User: The target is a RelE/ParE family toxin from a type II toxin-antitoxin system of Aurantimicrobium: MTTTIPWIFYVSEVGRPVVQREIEKLKLDRYELVVFERVLLRLEAQDSTWHDSTYLGREIWEARIRLINRQVRVLYSMELEERIHLALLAAVKKTQKVPQQWITLALARRSSWRSRMDERD

The starting binder is a nanobody, numbered sequentially along its chain: DVQLVESGGGLVQPGGSLRLSCAASGRYFESRNMGWFRQAPGKEREFVVAISATGKTSDAVSLEGRFTISRDNAKNTVYLQINSLRPEDTAVYYCASPRFNVSTDLDEEDEYYYWGQGTLVTVSS

Folding the sequences together gives this model.
Amino acid sequence: MTTTIPWIFYVSEVGRPVVQREIEKLKLDRYELVVFERVLLRLEAQDSTWHDSTYLGREIWEARIRLINRQVRVLYSMELEERIHLALLAAVKKTQKVPQQWITLALARRSSWRSRMDERD
Amino acid sequence: DVQLVESGGGLVQPGGSLRLSCAASGRYFESRNMGWFRQAPGKEREFVVAISATGKTSDAVSLEGRFTISRDNAKNTVYLQINSLRPEDTAVYYCASPRFNVSTDLDEEDEYYYWGQGTLVTVSS
């Protein structure tokens, strides 16, 4: 059976959609939005290449969205039981490497998410 | 995947009010943007109102604020409150949600991927 693995954007324990707010602050124009969505679609369909994502360790991945004038990163995990890409952080990359603070935040958000999923099950 | 089911349509008198519901299946409803569209007989489907996961709402200016959207994340449900109903509001009303929550153009039909079957609202003449 072939299924897509959809994207879900992390929401904090008090219900705040912090990742969606991070994306809104990027102020993507129409062309940038098309590129952003195209990368997410390729990852959903498992039709991506090493250009689209990189493993960062500790079950955190980096989706790479190359826009004309800037590079955007979405840090995410693959949550196998839920069958989703969980988007944990979105930001403009200004350096060659993903800052450790981003990975630390993504791990904290994932831990929070997983403990809430355990309570629901 | 997400399934959307509208309910609450029916026959109403002009000047009346009606509340439509859209039940969303699946998990993670609180992270979704949601919208309402409608299609009158012989016309193209048009935007009515939307609510983002961040709580921002937008509505079609031509509807003069008569349409109010709200959400209840605990019930996985979005509501459309229609006040001061007019015969020209007769239409099939659709609940919809984008595939990704990255768009800020919630009034654009092309941004929506999941669609309900629709619920008919008839305003008597």

Where does it sit?

Expert: It covers a largely helical face of the target, including Gln20, Leu33, Glu37, Leu40, Leu41 and Glu44, and reaches the strand residues Trp7, Ile8 and Phe9. All three CDR loops make contact. The structures and changes in binding described here are predictions, not measurements.

User: What happens with Tyr28 to Trp in CDR1, plus Asn101 to Leu and Ser103 to Val in CDR3?

Expert: The mutant ranks lower. Tyr28 rests against the target's Ile8, Ile84 and Trp113, while the other two positions only graze the surface. The mutant cannot be placed reliably, so its contacts are unknown and no single mutation can be blamed.

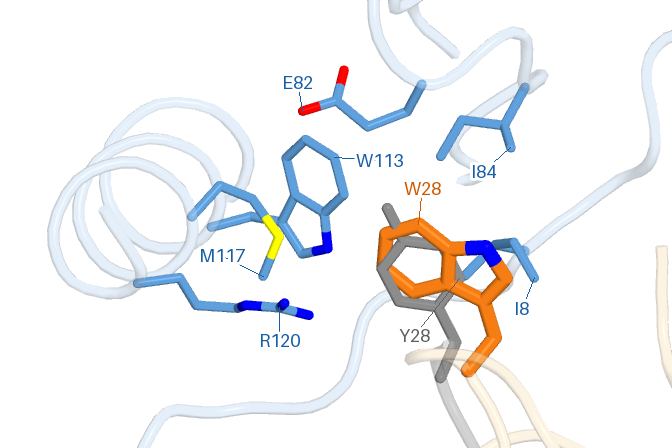
Tyr28 to Trp near the target's Ile8, Ile84 and Trp113, with the old side chain gray, the new one orange and target residues blue. Dashes in these pictures mark polar contacts in a single prediction; some don't hold up in repeat predictions, and the text doesn't count them.

User: And Arg99 to Lys in CDR3?

Expert: Predicted affinity is essentially unchanged. Like arginine, lysine lies against the target's Leu41 and forms a salt bridge with Glu44, so either long, positive side chain seems to serve. The starting nanobody remains the best design so far.

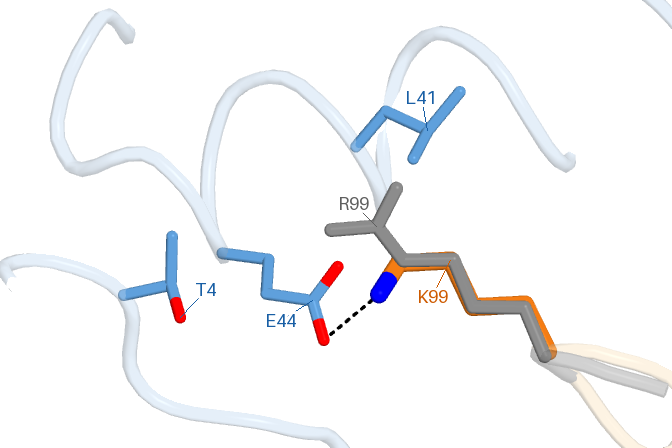
Arg99 to Lys beside the target's Leu41 and Glu44.

User: What about Glu111 to Asn, also in CDR3?

Expert: It ranks about level and is not kept. Glu111 sits near the target's Glu37, a pairing of like charges. Asparagine removes that and brushes the target's Leu33, which the binder's Ser103 now packs against. The repulsion apparently costs little.

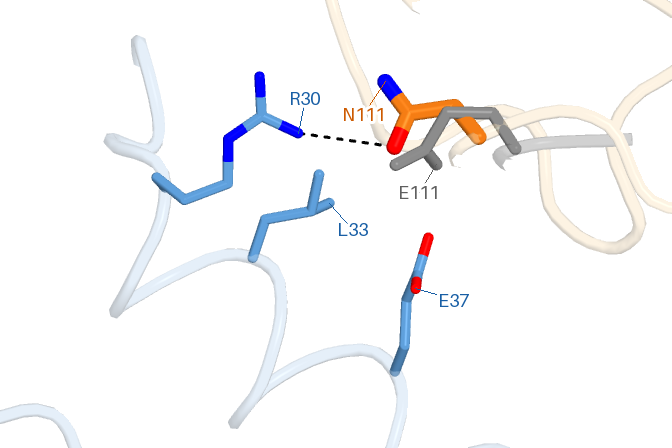
Glu111 to Asn near the target's Leu33 and Glu37.

User: How does Ser31 to Asp in CDR1 fare?

Expert: It is expected to reduce affinity. Serine lightly touches the target's Ile8, Phe9 and Val11, and the mutant has no dependable pose. A charge may be unwelcome beside these nonpolar residues.

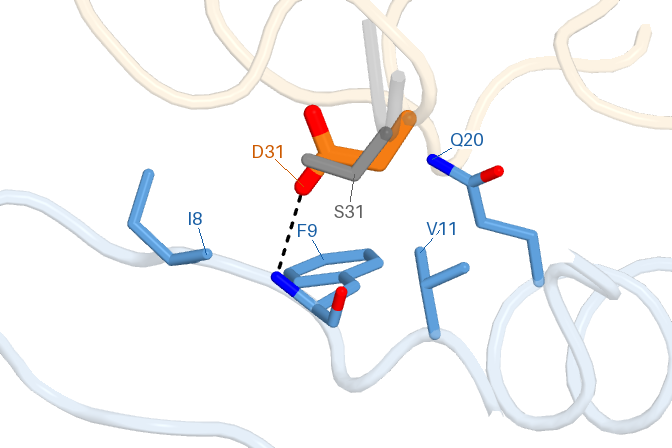
Ser31 to Asp near the target's Ile8, Phe9, Val11 and Gln20.

User: And Ser52 to Glu in CDR2?

Expert: This mutant is inferior by the score. Ser52 has no consistent target contact, and the glutamate version cannot be positioned with confidence, so contacts leave the loss unexplained.

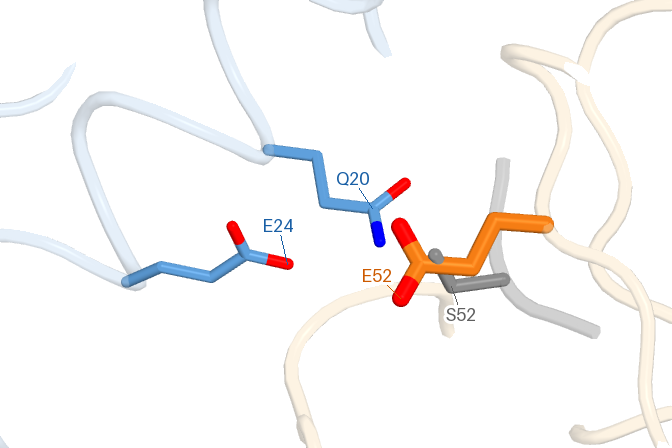
Ser52 to Glu with the target's Gln20 and Glu24.

User: What does Phe100 to Leu in CDR3 do?

Expert: It is predicted to strengthen binding greatly, and becomes the best design so far. Phenylalanine touches the target's Trp7, Glu37, Leu40, Leu41 and Glu44; leucine keeps Glu37, Leu40 and Leu41. Elsewhere, the binder's Ser31 gains a backbone hydrogen bond to the target's Gln20, and Thr54 meets its Glu24, while Tyr28 and Ala53 shed some packing. The smaller hydrophobic side chain may let the loops settle more comfortably.

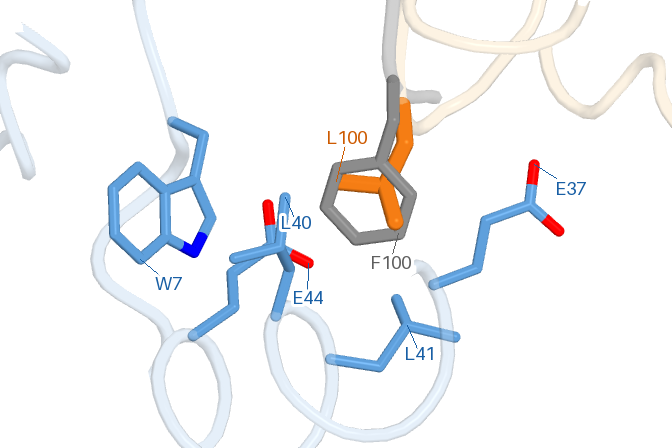
Phe100 to Leu among the target's Trp7, Glu37, Leu40, Leu41 and Glu44.

User: On that design, what about Arg27 to Glu in CDR1, with Asn101 to Ile and Thr104 to Leu in CDR3?

Expert: The combination ranks far lower, with no reliable pose. Beforehand, Arg27 lies near the target's similarly charged Arg120, Asn101 makes a backbone hydrogen bond to its Gln20, and Thr104 grazes its Leu33. Reversing the charge looks helpful in principle, but the three effects cannot be separated.

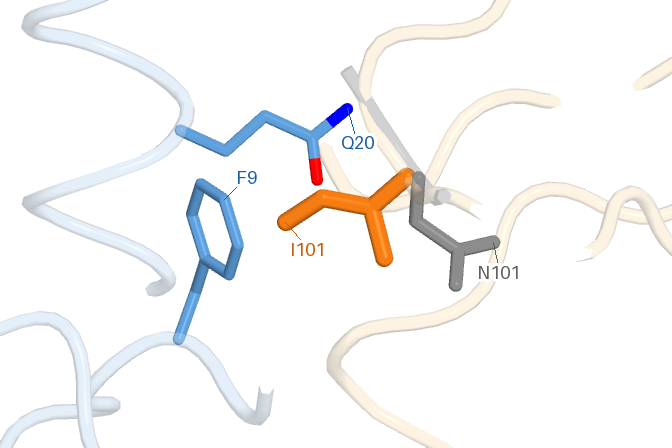
Asn101 to Ile near the target's Phe9 and Gln20.

User: And Arg99 to Tyr?

Expert: A large drop in affinity is expected. Tyrosine packs against the target's Met1, Leu41 and Glu44, but a neutral hydrogen bond replaces the salt bridge to Glu44. Since lysine was tolerated earlier, the positive charge probably matters more than extra packing.

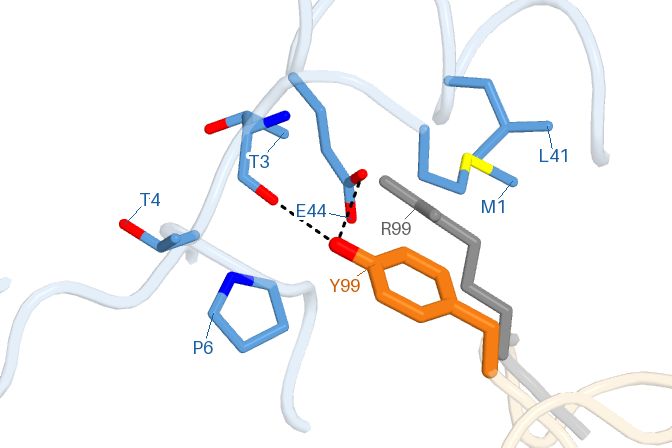
Arg99 to Tyr near the target's Met1, Leu41 and Glu44.

User: How about Ser52 to Pro?

Expert: It is far inferior by the score. Serine now just reaches the target's Glu24, whereas proline makes no lasting contact. That seems too small a difference to explain the result. Considering glutamate as well, CDR2 may depend on serine here for its shape.

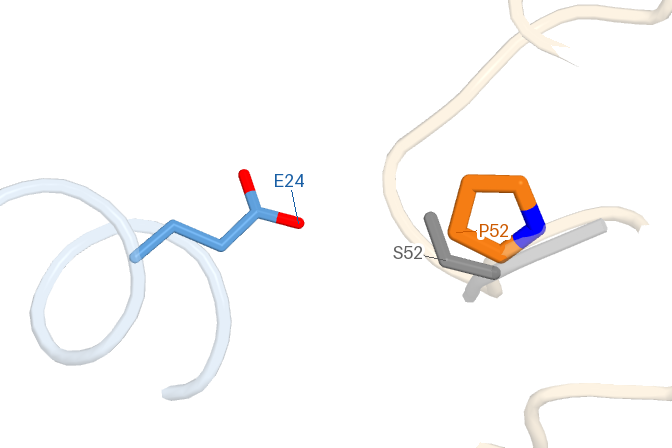
Ser52 to Pro with the target's Glu24.

User: What comes of Thr57 to Ile in CDR2, with Ser103 to Ala and Glu108 to Pro in CDR3?

Expert: Together they are expected to enhance affinity, and all three carry forward in the best design so far. Alanine packs against the target's Leu33, which serine only skims. Position 57 stays clear of the target, and 108 still grazes its Arg30. The binder's Ala53 regains the target's Pro17, while Thr54 loses Glu24 and Asp105 loses a salt bridge to Arg30. The nonpolar contact at 103 may help, but no mutation can be credited alone.

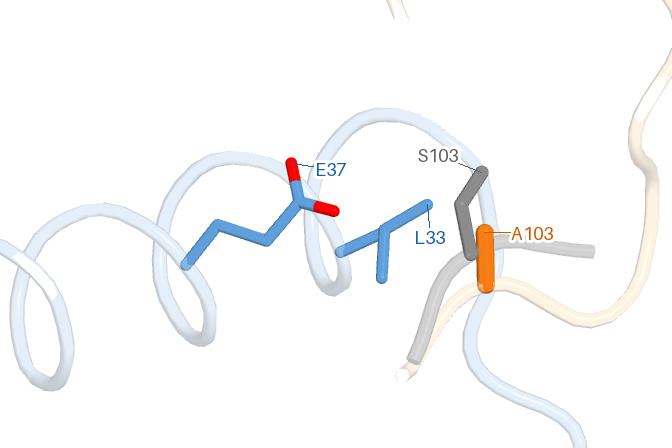
Ser103 to Ala beside the target's Leu33 and Glu37.

User: Next, Tyr28 to Arg, Ser31 to Asp and Asn101 to Tyr?

Expert: These are predicted to weaken binding sharply, and no trustworthy pose emerges. Before the change, Tyr28 lies against the target's Ile8 and Trp113, and both Ser31 and Asn101 make backbone hydrogen bonds to its Gln20. Asp31 ranked lower on its own earlier, so it may contribute.

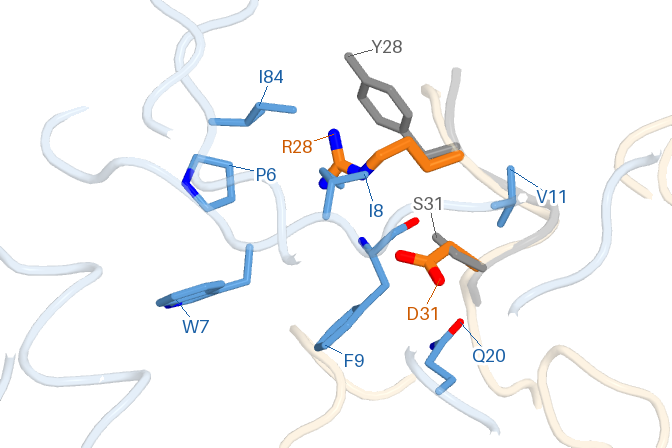
Tyr28 to Arg and Ser31 to Asp, laid onto the earlier design's pose near the target's Ile8, Phe9, Val11 and Gln20.

User: What about Ala103 to Val?

Expert: Valine ranks lower. It only brushes the target's Leu33 and Glu37, losing alanine's firmer contact with Leu33, although the binder's Thr54 and Leu100 pick up packing. The branched side chain may be too bulky to sit as closely.

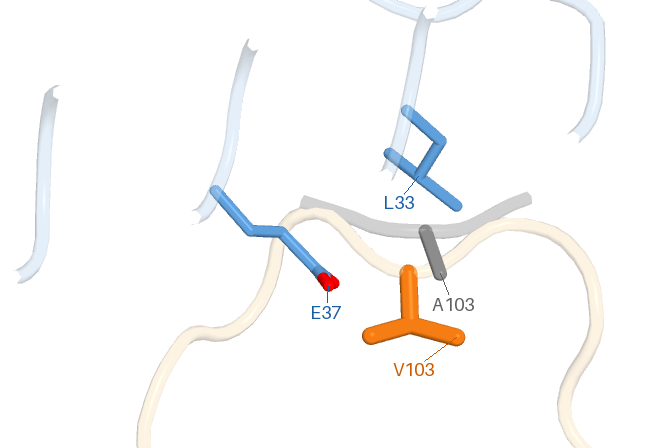
Ala103 to Val beside the target's Leu33 and Glu37.

User: And Glu111 to Leu?

Expert: The prediction hardly moves, so Glu111 stays. Leucine removes the like-charge pairing and only skims the target's Glu37. As with asparagine, relieving that repulsion brings no evident benefit.

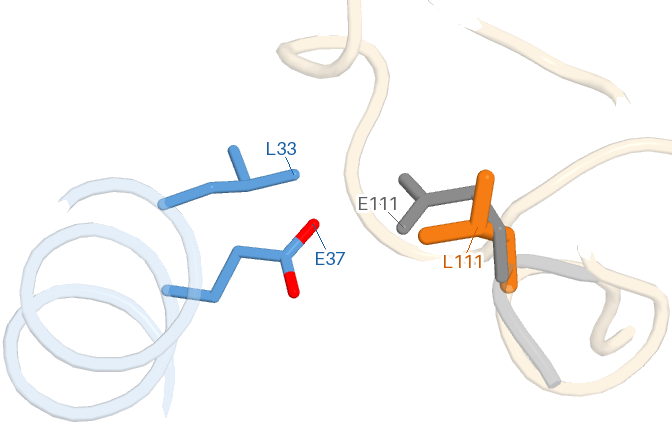
Glu111 to Leu near the target's Leu33 and Glu37.

User: What happens with Glu30 to Gly in CDR1, Ala53 to Ser in CDR2 and Leu100 to Gly in CDR3?

Expert: The mutant ranks far lower and cannot be placed with confidence. Glu30 packs on the target's Val11, Ala53 on Pro17, and Leu100 on Glu37, Leu40 and Leu41. Two glycines remove contacting side chains and may loosen the loops, though each mutation's share is unknown.

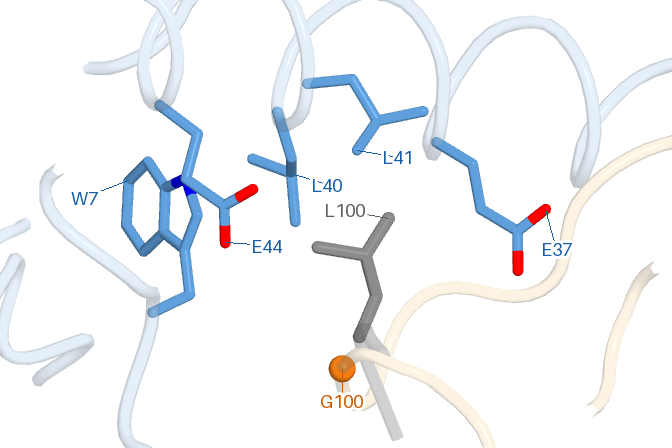
Leu100 to Gly, laid onto the earlier design's pose near the target's Glu37, Leu40 and Leu41.

User: And Leu100 to Asn?

Expert: Binding is predicted to weaken greatly, and the pose is uncertain. Asparagine is close to leucine in size but polar, which probably suits the target's Leu40 and Leu41 poorly. With the phenylalanine result, this suggests that both size and hydrophobicity matter here.

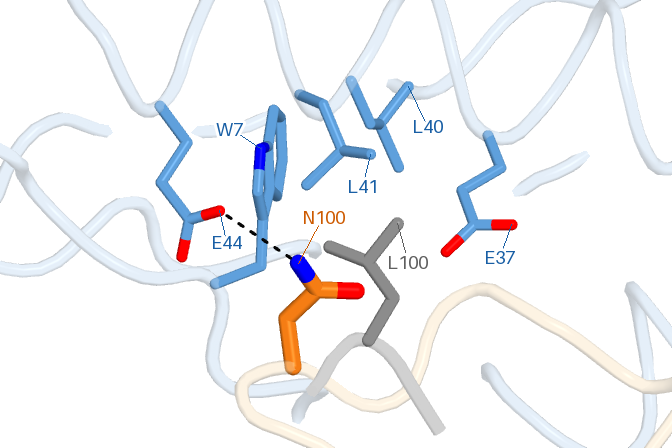
Leu100 to Asn near the target's Glu37, Leu40 and Leu41.

User: Which design comes out best overall?

Expert: The one carrying Thr57 to Ile, Phe100 to Leu, Ser103 to Ala and Glu108 to Pro. It ranks far above the start, with a confidently modelled interface: DVQLVESGGGLVQPGGSLRLSCAASGRYFESRNMGWFRQAPGKEREFVVAISATGKISDAVSLEGRFTISRDNAKNTVYLQINSLRPEDTAVYYCASPRLNVATDLDPEDEYYYWGQGTLVTVSS

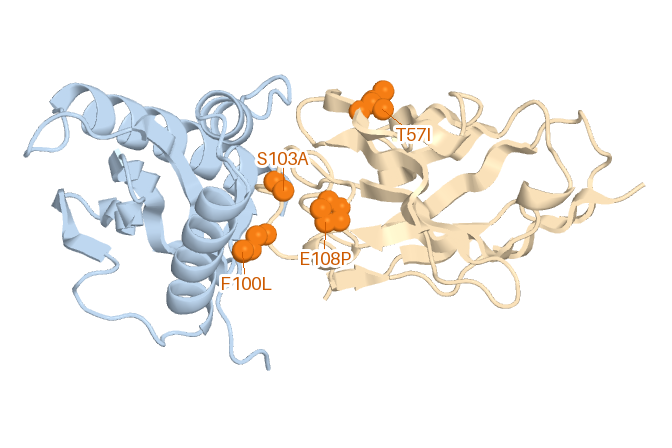
The final complex, with the target pale blue, the binder pale orange and side chains that differ from the start as orange spheres.

User: So what does this target want from a binder?

Expert: The predictions favor a CDR3 with a positive side chain at 99 for the target's Glu44, a medium-sized hydrophobic one at 100 against its Leu40 and Leu41, and a small one at 103, alanine rather than valine, against its Leu33.

The modelled interface also rests on the binder's Tyr28 against the target's Ile8 and Trp113, Val102 against Phe9 and Phe36, Thr54 hydrogen bonding to Glu24, and backbone hydrogen bonds from Ser31 and Asn101 to Gln20. The best side chains at 28, 54, 101 and 102 remain unsettled.

On the binder, the predictions argue against Asp at 31, Glu or Pro at 52, Tyr at 99, and Phe or Asn at 100, while removing the charge at 111 makes little difference.